# A nanobody interface with a prepilin-type protein

The target was the prepilin-type N-terminal cleavage/methylation domain-containing protein of Fundicoccus ignavus.

Target sequence: MFTKPPNSKLGFTLYETLLTLLVSALIMHSMNMAVTSYHRVEETLRTDKFLEFQLFIKILSLELNAFESLEVSKGEIHLNSFSKSQKVIHANQKIYKTPGHQPYLYDVLDWQLTWSEPLLTVTVTFNNNQKFSATILTGD

Starting nanobody, numbered sequentially rather than by an antibody scheme: EVQLQASGGGLVQAGGSLRLSCAASRSILFIKERGWYRQAPGKQRELVASITSRGSTNYPDSVKGRFAISRDNAENTVYLQMNSLKPEDTAVYYCNTKTSKGRDFWGQGTQVTVSS

Predicted starting complex, target first:
């Protein structure tokens, strides 16, 4: 390498400009790939209903402690205590407790209930076609 | 508001058998123990049979081997099979459900009379 381009500011500036553009494009491409990858992972986690189902079962199990009796009828859980009568129903793609409209789950297509003292089995189908089942023990 | 309905009592000759039923109007939550008690005139109410939520049974010596408690979880019903009945078994029989939350539910009682 015994000669540089004839000290043209345009020639030297073109080298720096092209290198800067190339590095900037690579950085922007890498950042775009990282952002795109992050959004894919976040979307996958957001659409998976397993954690929401497990939380619902845990909350329902704890709230049953406030009631003395249970009846499963027409796909509804009817709960009674000395002072109140409430039910857990599926309507408008939600599972919620009424009266008072305490929501438990969203995006619910259907659910199935089986009650045989002391076991309550709850099966939920979400609108993404995931289906989960759990059994709640209402006794010692 | 939960009601226990006891049935199956009646008159029977000594050596005979009866089957008592106790149905709850709704499924009771957190059942610890279900059982049958009896009270003869002038006597204190005494345990006749009990069954825990896990299925363990308990009987006093006066009825052991003759009486059997069982349950039907789907029908929310408890049974007492009474065999080899004696005149001293004559009493009003009451069903009971106890919860782990300290609540007791009692049935209205059904008369059992054993003639000699």
């Amino acid at each position: 390498m015994f000669t540089k381009p004839p000290n043209s500011k345009l020639g030297f500036t073109l080298y720096e400009t092209l290198l800067t553009l190339l590095v900037s494009a690579l950085i922007m491409h890498s950042m775009n790939m990282a952002v795109t990858s992050y959004h894919r992972v976040e979307e996958t986690l957001r659409t998976d209903k397993f954690l929401e189902f497990q939380l619902f079962i845990k909350i329902l199990s704890l709230e049953l402690n406030a009631f003395e009796s249970l009846e499963v009828s027409k796909g509804e859980i009817h709960l009674n205590s000395f002072s109140k009568s409430q039910k857990v129903i599926h309507a408008n793609q939600k599972i919620y407790k009424t009266p008072g409209h305490q929501p438990y789950l969203y995006d619910v297509l259907d659910w199935q209930l089986t009650w045989s003292e002391p076991l309550l089995t709850v099966t939920v189908t979400f609108n993404n076609n995931q289906k989960f089942s759990a059994t709640i023990l209402t006794g010692d | 508001e939960v009601q226990l309905q006891a049935s199956g009592g009646g008159l029977v000759q000594a050596g005979g058998s009866l089957r008592l039923s106790c149905a709850a109007s709704r499924s009771i939550l957190f059942i610890k123990e279900r059982g049958w008690y009896r009270q003869a005139p002038g006597k204190q109410r005494e345990l006749v049979a009990s069954i825990t939520s896990r299925g363990s049974t308990n009987y006093p010596d006066s009825v052991k081997g003759r009486f059997a408690i069982s349950r039907d979880n789907a029908e929310n019903t408890v049974y007492l099979q009474m065999n080899s009945l004696k005149p001293e078994d004559t009493a009003v029989y009451y069903c009971n459900t106890k919860t782990s939350k300290g609540r007791d539910f009692w049935g209205q009682g059904t008369q059992v009379t054993v003639s000699s």

All structures and binding outcomes here were computed, and none rests on an experimental measurement.

## The core of CDR1

Trial 1 mutated the binder's leucine 29 to lysine, isoleucine 31 to phenylalanine and lysine 101 to arginine. The variant's predicted binding fell far below that of the template, the best design so far. No reliable pose emerged. Leu29 had nestled among target Phe67, Glu68, Ser69, Leu70, Trp115 and Thr138, a largely nonpolar site where a charge was probably costly.

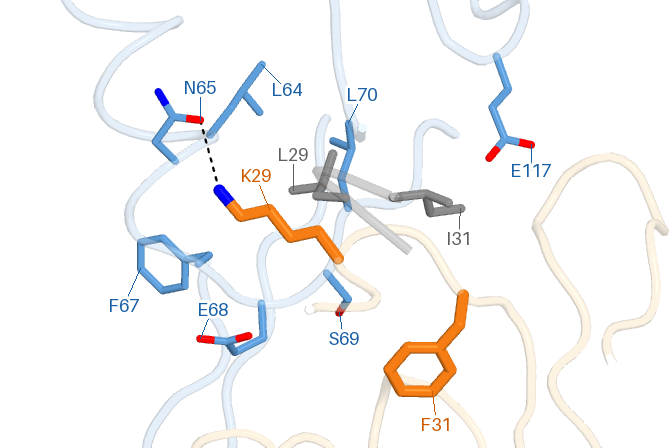
Leucine 29 to lysine and isoleucine 31 to phenylalanine near target Phe67, Leu70 and Glu117, with old side chains gray, new ones orange and target residues blue. In every panel, a dashed line is a polar contact in that particular model; the description keeps to bonds found in a majority of the models.

With glutamine replacing phenylalanine 30 and lysine replacing arginine 34 in trial 2, the binder was predicted to underperform the template. Gln30 hydrogen-bonded to the backbone of target Leu64 but gave up the ring's packing against Leu64, Asn65 and Thr138. Binder Lys101 also lost target Asn65, while Lys34 preserved the salt bridge to target Glu117.

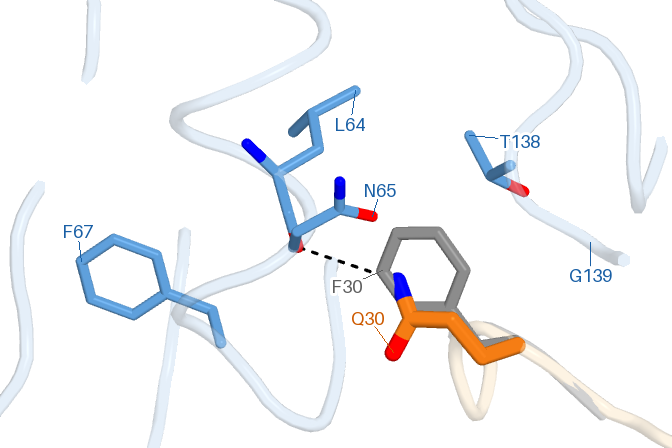
Phenylalanine 30 to glutamine near target Leu64, Asn65 and Thr138.

The trial 3 variant, phenylalanine 30 to tryptophan with isoleucine 31 to valine, was modelled as an improved binder and became the template. Trp30 kept the aromatic packing and added hydrogen bonds to the backbone of target Leu64 and Phe67; unlike phenylalanine, tryptophan has a ring NH to donate. The smaller Val31 only grazed target Glu117 and Thr138. Either mutation could have contributed.

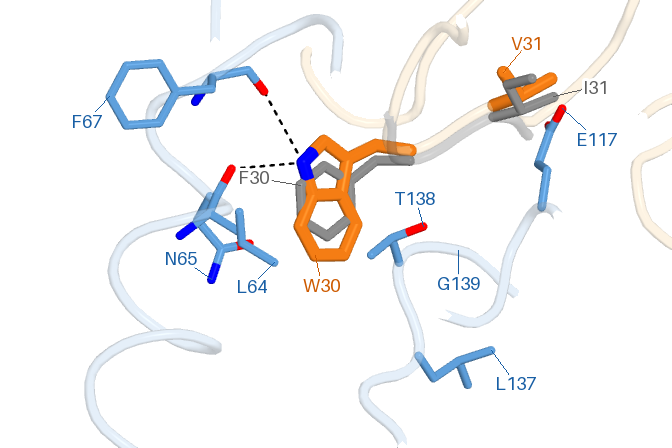
Phenylalanine 30 to tryptophan and isoleucine 31 to valine near target Leu64, Phe67, Glu117 and Thr138.

## CDR3 and the target's glutamates

When trial 4 changed valine 31 to isoleucine and phenylalanine 105 to leucine, predicted binding went down sharply. Ile31 again packed against target Glu117, and binder Arg54 and Asn73 gained hydrogen bonds, but Leu105 lost the ring's contact with target Glu68. These contacts did not readily explain so large a drop.

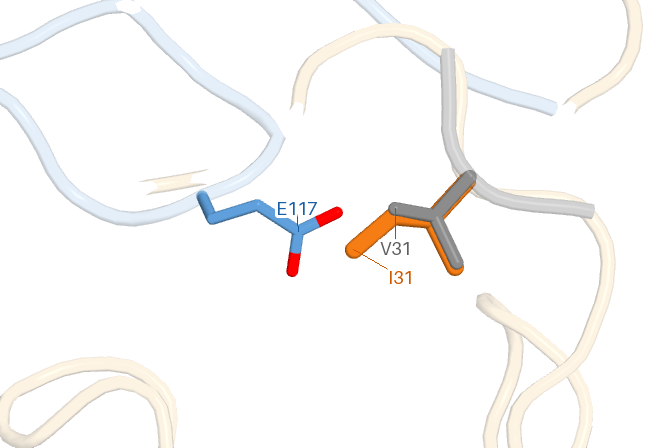
Valine 31 to isoleucine beside target Glu117.

With lysine 32 to arginine, arginine 103 to tyrosine and phenylalanine 105 to leucine in trial 5, the binder appeared in the prediction to trail the template. Tyr103 lay against target Glu68 and Phe82 but, being neutral, could not keep the salt bridge to Glu68. Leu105 again lacked a steady contact, and position 32 stayed peripheral. A weaker hold on Glu68 was a plausible cause.

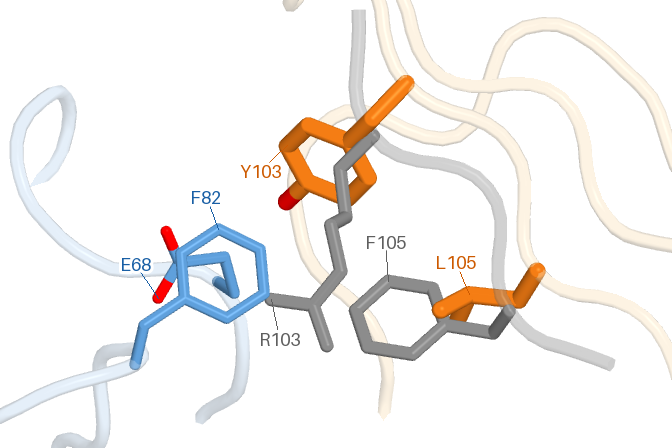
Arginine 103 to tyrosine and phenylalanine 105 to leucine near target Glu68 and Phe82.

## Side chains along CDR1

Trial 6 changed leucine 29 to methionine, lysine 32 to tyrosine and arginine 34 to tryptophan. Computed binding fell far short of the template's. Met29 kept most of leucine's contacts but missed target Trp115, and Tyr32 remained marginal. Trp34 gave up the salt bridge to target Glu117, which binder Arg71 took over. Binder Arg26, Trp30 and Asn73 also lost contacts, suggesting a wider disturbance.

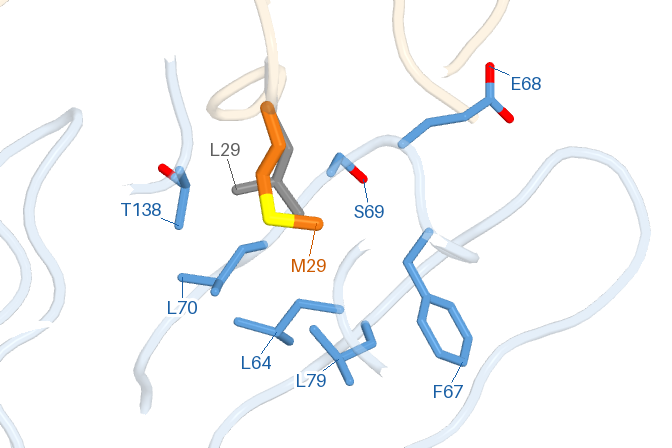
Leucine 29 to methionine among target Phe67, Leu70 and Thr138.

Carrying tryptophan 30 to phenylalanine, valine 31 to methionine and arginine 54 to lysine in trial 7, the binder was predicted to underperform the template badly. Phe30 still packed but lacked the hydrogen bonds to the backbone of target Leu64 and Phe67, a likely cost. Met31 leaned on target Glu117, and position 54 still only brushed target Asp140.

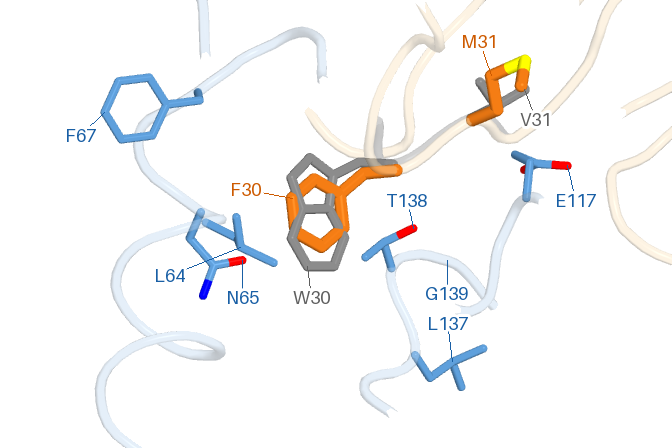
Tryptophan 30 to phenylalanine and valine 31 to methionine near target Leu64, Phe67 and Glu117.

The trial 8 variant, isoleucine 28 to phenylalanine, leucine 29 to proline and arginine 103 to glutamine, was modelled as a severely compromised binder. Its placement was uncertain. Proline lacks a backbone NH and may have broken position 29's main-chain pairing with target Glu68, while glutamine removed the charge that had paired with the same residue.

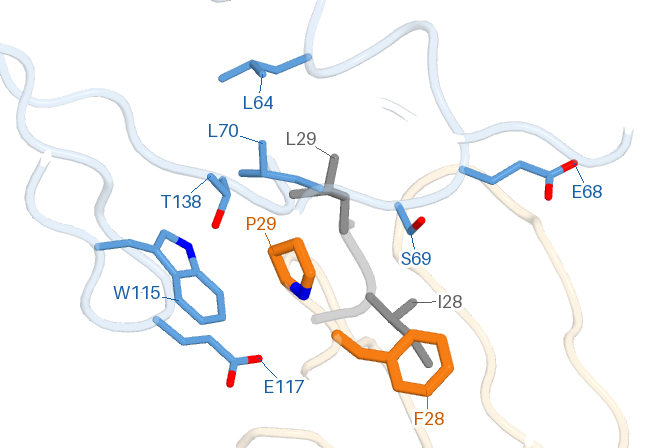
Leucine 29 to proline and isoleucine 28 to phenylalanine near target Glu68, Leu70 and Trp115.

When trial 9 changed only arginine 34 to lysine, predicted binding went up, and the variant became the template. Both side chains formed a salt bridge with target Glu117, so the contacts left the gain unexplained. In hindsight, Gln30 was the likelier liability in trial 2, although the template had since changed.

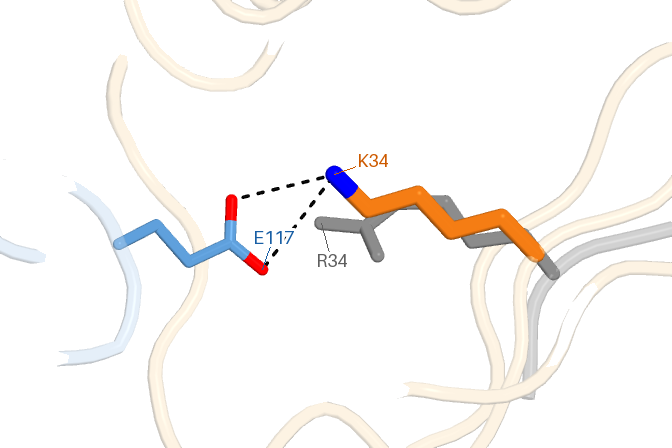
Arginine 34 to lysine beside target Glu117.

## The target's strands and the binder's loops

With arginine 26 to tyrosine, serine 27 to lysine and isoleucine 28 to aspartate in trial 10, the binder appeared by computation to fall far behind the template. No dependable pose was found. Tyrosine could not replace Arg26's salt bridge to target Glu71, lysine may have crowded target Trp115, and aspartate brought negative charge near target Glu68 and Glu117.

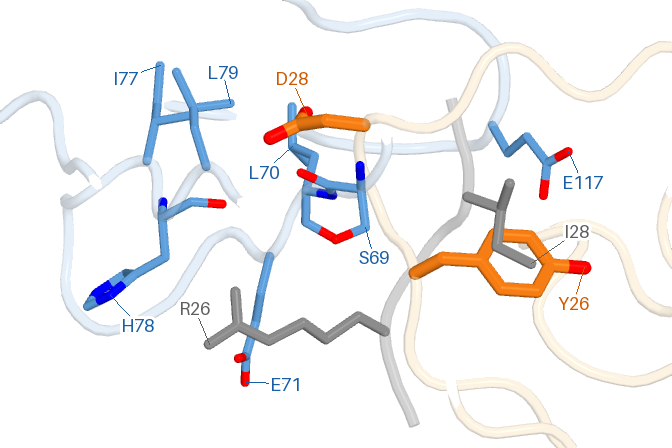
Arginine 26 to tyrosine and isoleucine 28 to aspartate, laid onto the template's pose near target Ser69, Glu71 and Glu117.

Trial 11 changed isoleucine 28 to proline, serine 53 to isoleucine and phenylalanine 105 to proline. Predicted binding was weaker than the template's. Ile53 in CDR2 found new packing against target Glu117 and Pro118, but Pro105 lost target Glu68 and binder Leu29 lost target Trp115. Pro28, though hardly in contact itself, may have reshaped the loop.

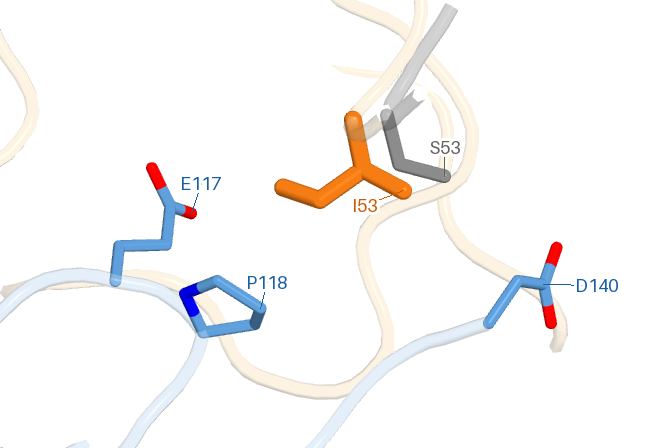
Serine 53 to isoleucine near target Glu117, Pro118 and Asp140.

With leucine 29 to asparagine, tryptophan 30 to phenylalanine and valine 31 to tyrosine in trial 12, the binder was expected to underperform the template greatly. It could not be placed with confidence. Asparagine resembles leucine in size but is polar, probably a poor match for target Phe67, Leu70 and Trp115, and Phe30 again lacked the ring NH.

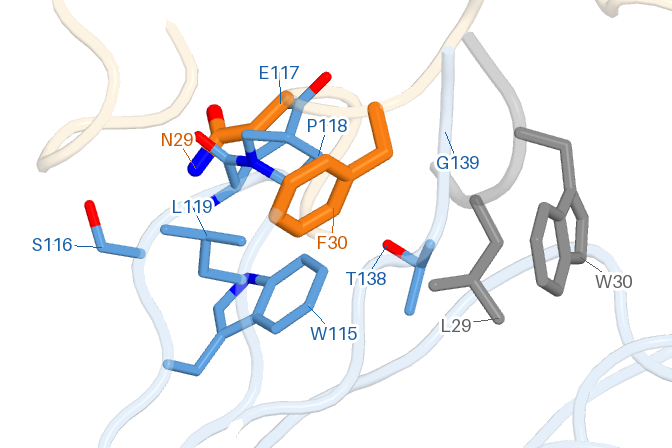
Tryptophan 30 to phenylalanine and leucine 29 to asparagine, laid onto the template's pose near target Trp115, Glu117 and Thr138.

The trial 13 variant, leucine 29 to asparagine, lysine 32 to aspartate and lysine 34 to arginine, was modelled as a much poorer binder. Again no trustworthy pose emerged, this time with Trp30 intact, which cast further suspicion on Asn29. However, Asp32 may have repelled target Asp140, and Arg34 undid an earlier gain.

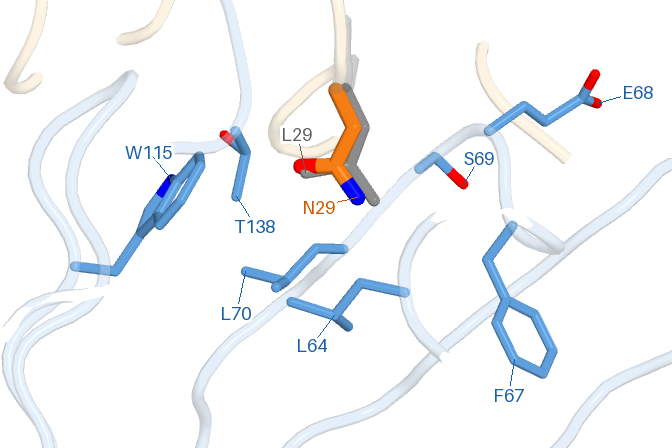
Leucine 29 to asparagine, laid onto the template's pose among target Phe67, Leu70 and Trp115.

When trial 14 changed serine 27 to glycine, lysine 32 to asparagine and threonine 52 to aspartate, predicted binding rose, and all were carried forward. Gly27 lost serine's contacts with target Trp115 but kept the backbone hydrogen bond to target Leu70. Neither Asn32 nor Asp52 made steady contact. Elsewhere, binder Trp30, Val31 and Ser53 gained contacts with target Gly139, Glu117 and Asp140, respectively, suggesting that the loops had settled differently.

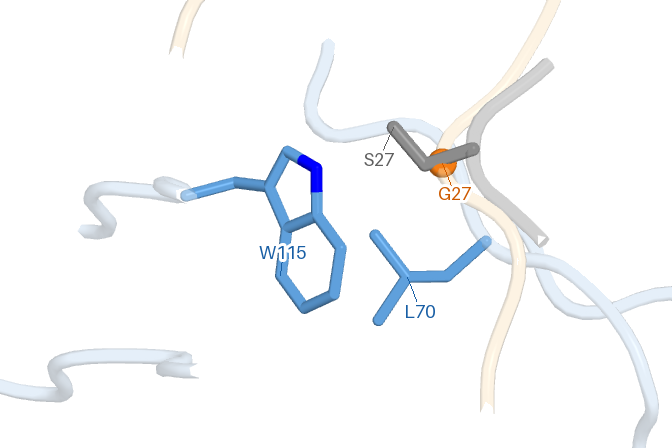
Serine 27 to glycine beside target Leu70 and Trp115.

With arginine 26 to lysine and tryptophan 30 to leucine in trial 15, the binder appeared in the model to lag far behind the template. Arg26 had salt-bridged target Glu71 and hydrogen-bonded to Ser69, Asn80 and the His78 backbone; Lys26 merely rested against Glu71. Leu30 retained only target Gly139. Positive charge and hydrophobicity alone seemed unable to replace arginine's forked tip and tryptophan's broad ring.

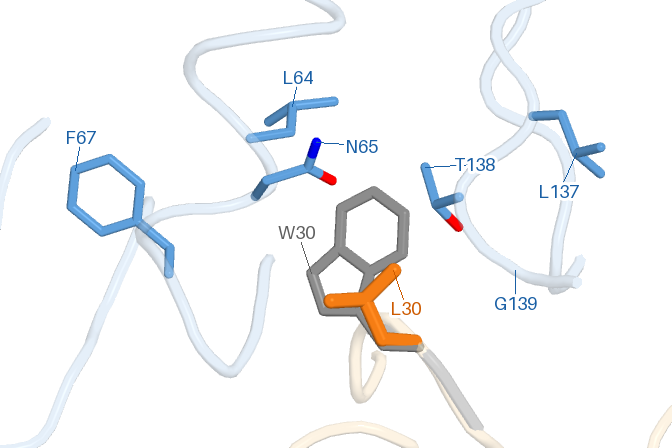
Tryptophan 30 to leucine near target Leu64, Thr138 and Gly139.

Trial 16 repeated tryptophan 30 to phenylalanine, valine 31 to methionine and arginine 54 to lysine on the newer template. Predicted binding was again far weaker, now without a credible pose. Arg54 had made no steady contact, so positions 30 and 31 were the likelier causes.

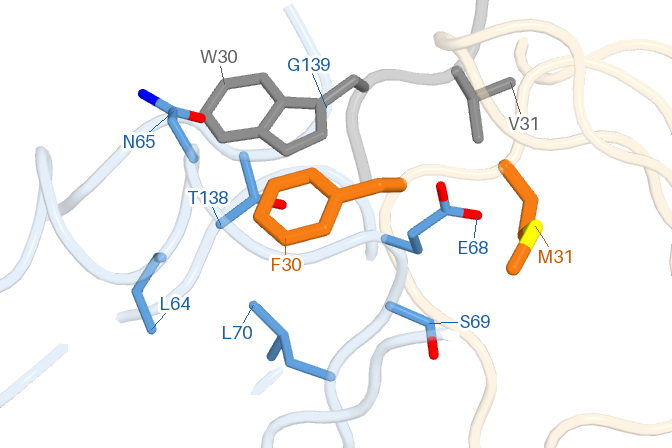
Tryptophan 30 to phenylalanine and valine 31 to methionine near target Leu64, Asn65 and Thr138.

## The interface as a whole

The best design came from trial 14 and combined Gly27, Trp30, Val31, Asn32, Lys34 and Asp52. It was predicted to bind far better than the starting nanobody, with a confidently modelled interface.

Final sequence: EVQLQASGGGLVQAGGSLRLSCAASRGILWVNEKGWYRQAPGKQRELVASIDSRGSTNYPDSVKGRFAISRDNAENTVYLQMNSLKPEDTAVYYCNTKTSKGRDFWGQGTQVTVSS

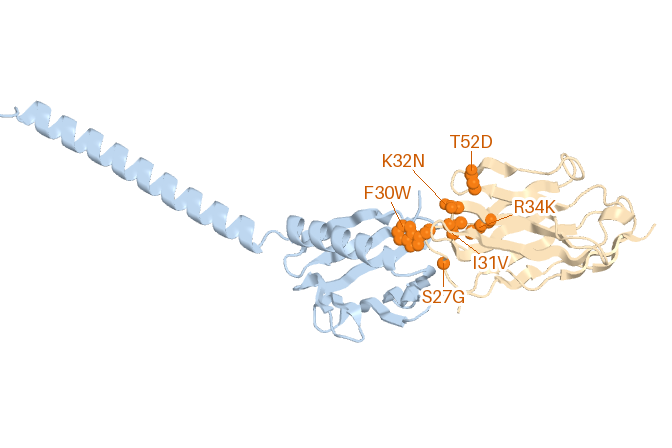
The final complex, with the target pale blue, the binder pale orange and side chains that differ from the start as orange spheres.

The predictions favored an interface carried by CDR1, its backbone paired with target Glu68, Leu70 and Thr138. Binder position 29 called for leucine against target Phe67, Leu70 and Trp115, and position 30 for tryptophan, which both packed and hydrogen-bonded near target Leu64. Small residues suited positions 27 and 31.

Around this core, the predictions favored positive side chains facing the target's glutamates: Arg26 at Glu71, Lys34 at Glu117 and Arg103 at Glu68, where binder Phe105 also packed. They disfavored variants that replaced Leu29 or Trp30, enlarged Val31, removed those charges or lost the Phe105 ring. Only Lys34 was tested alone, so the other preferences remained inferences from combined mutations.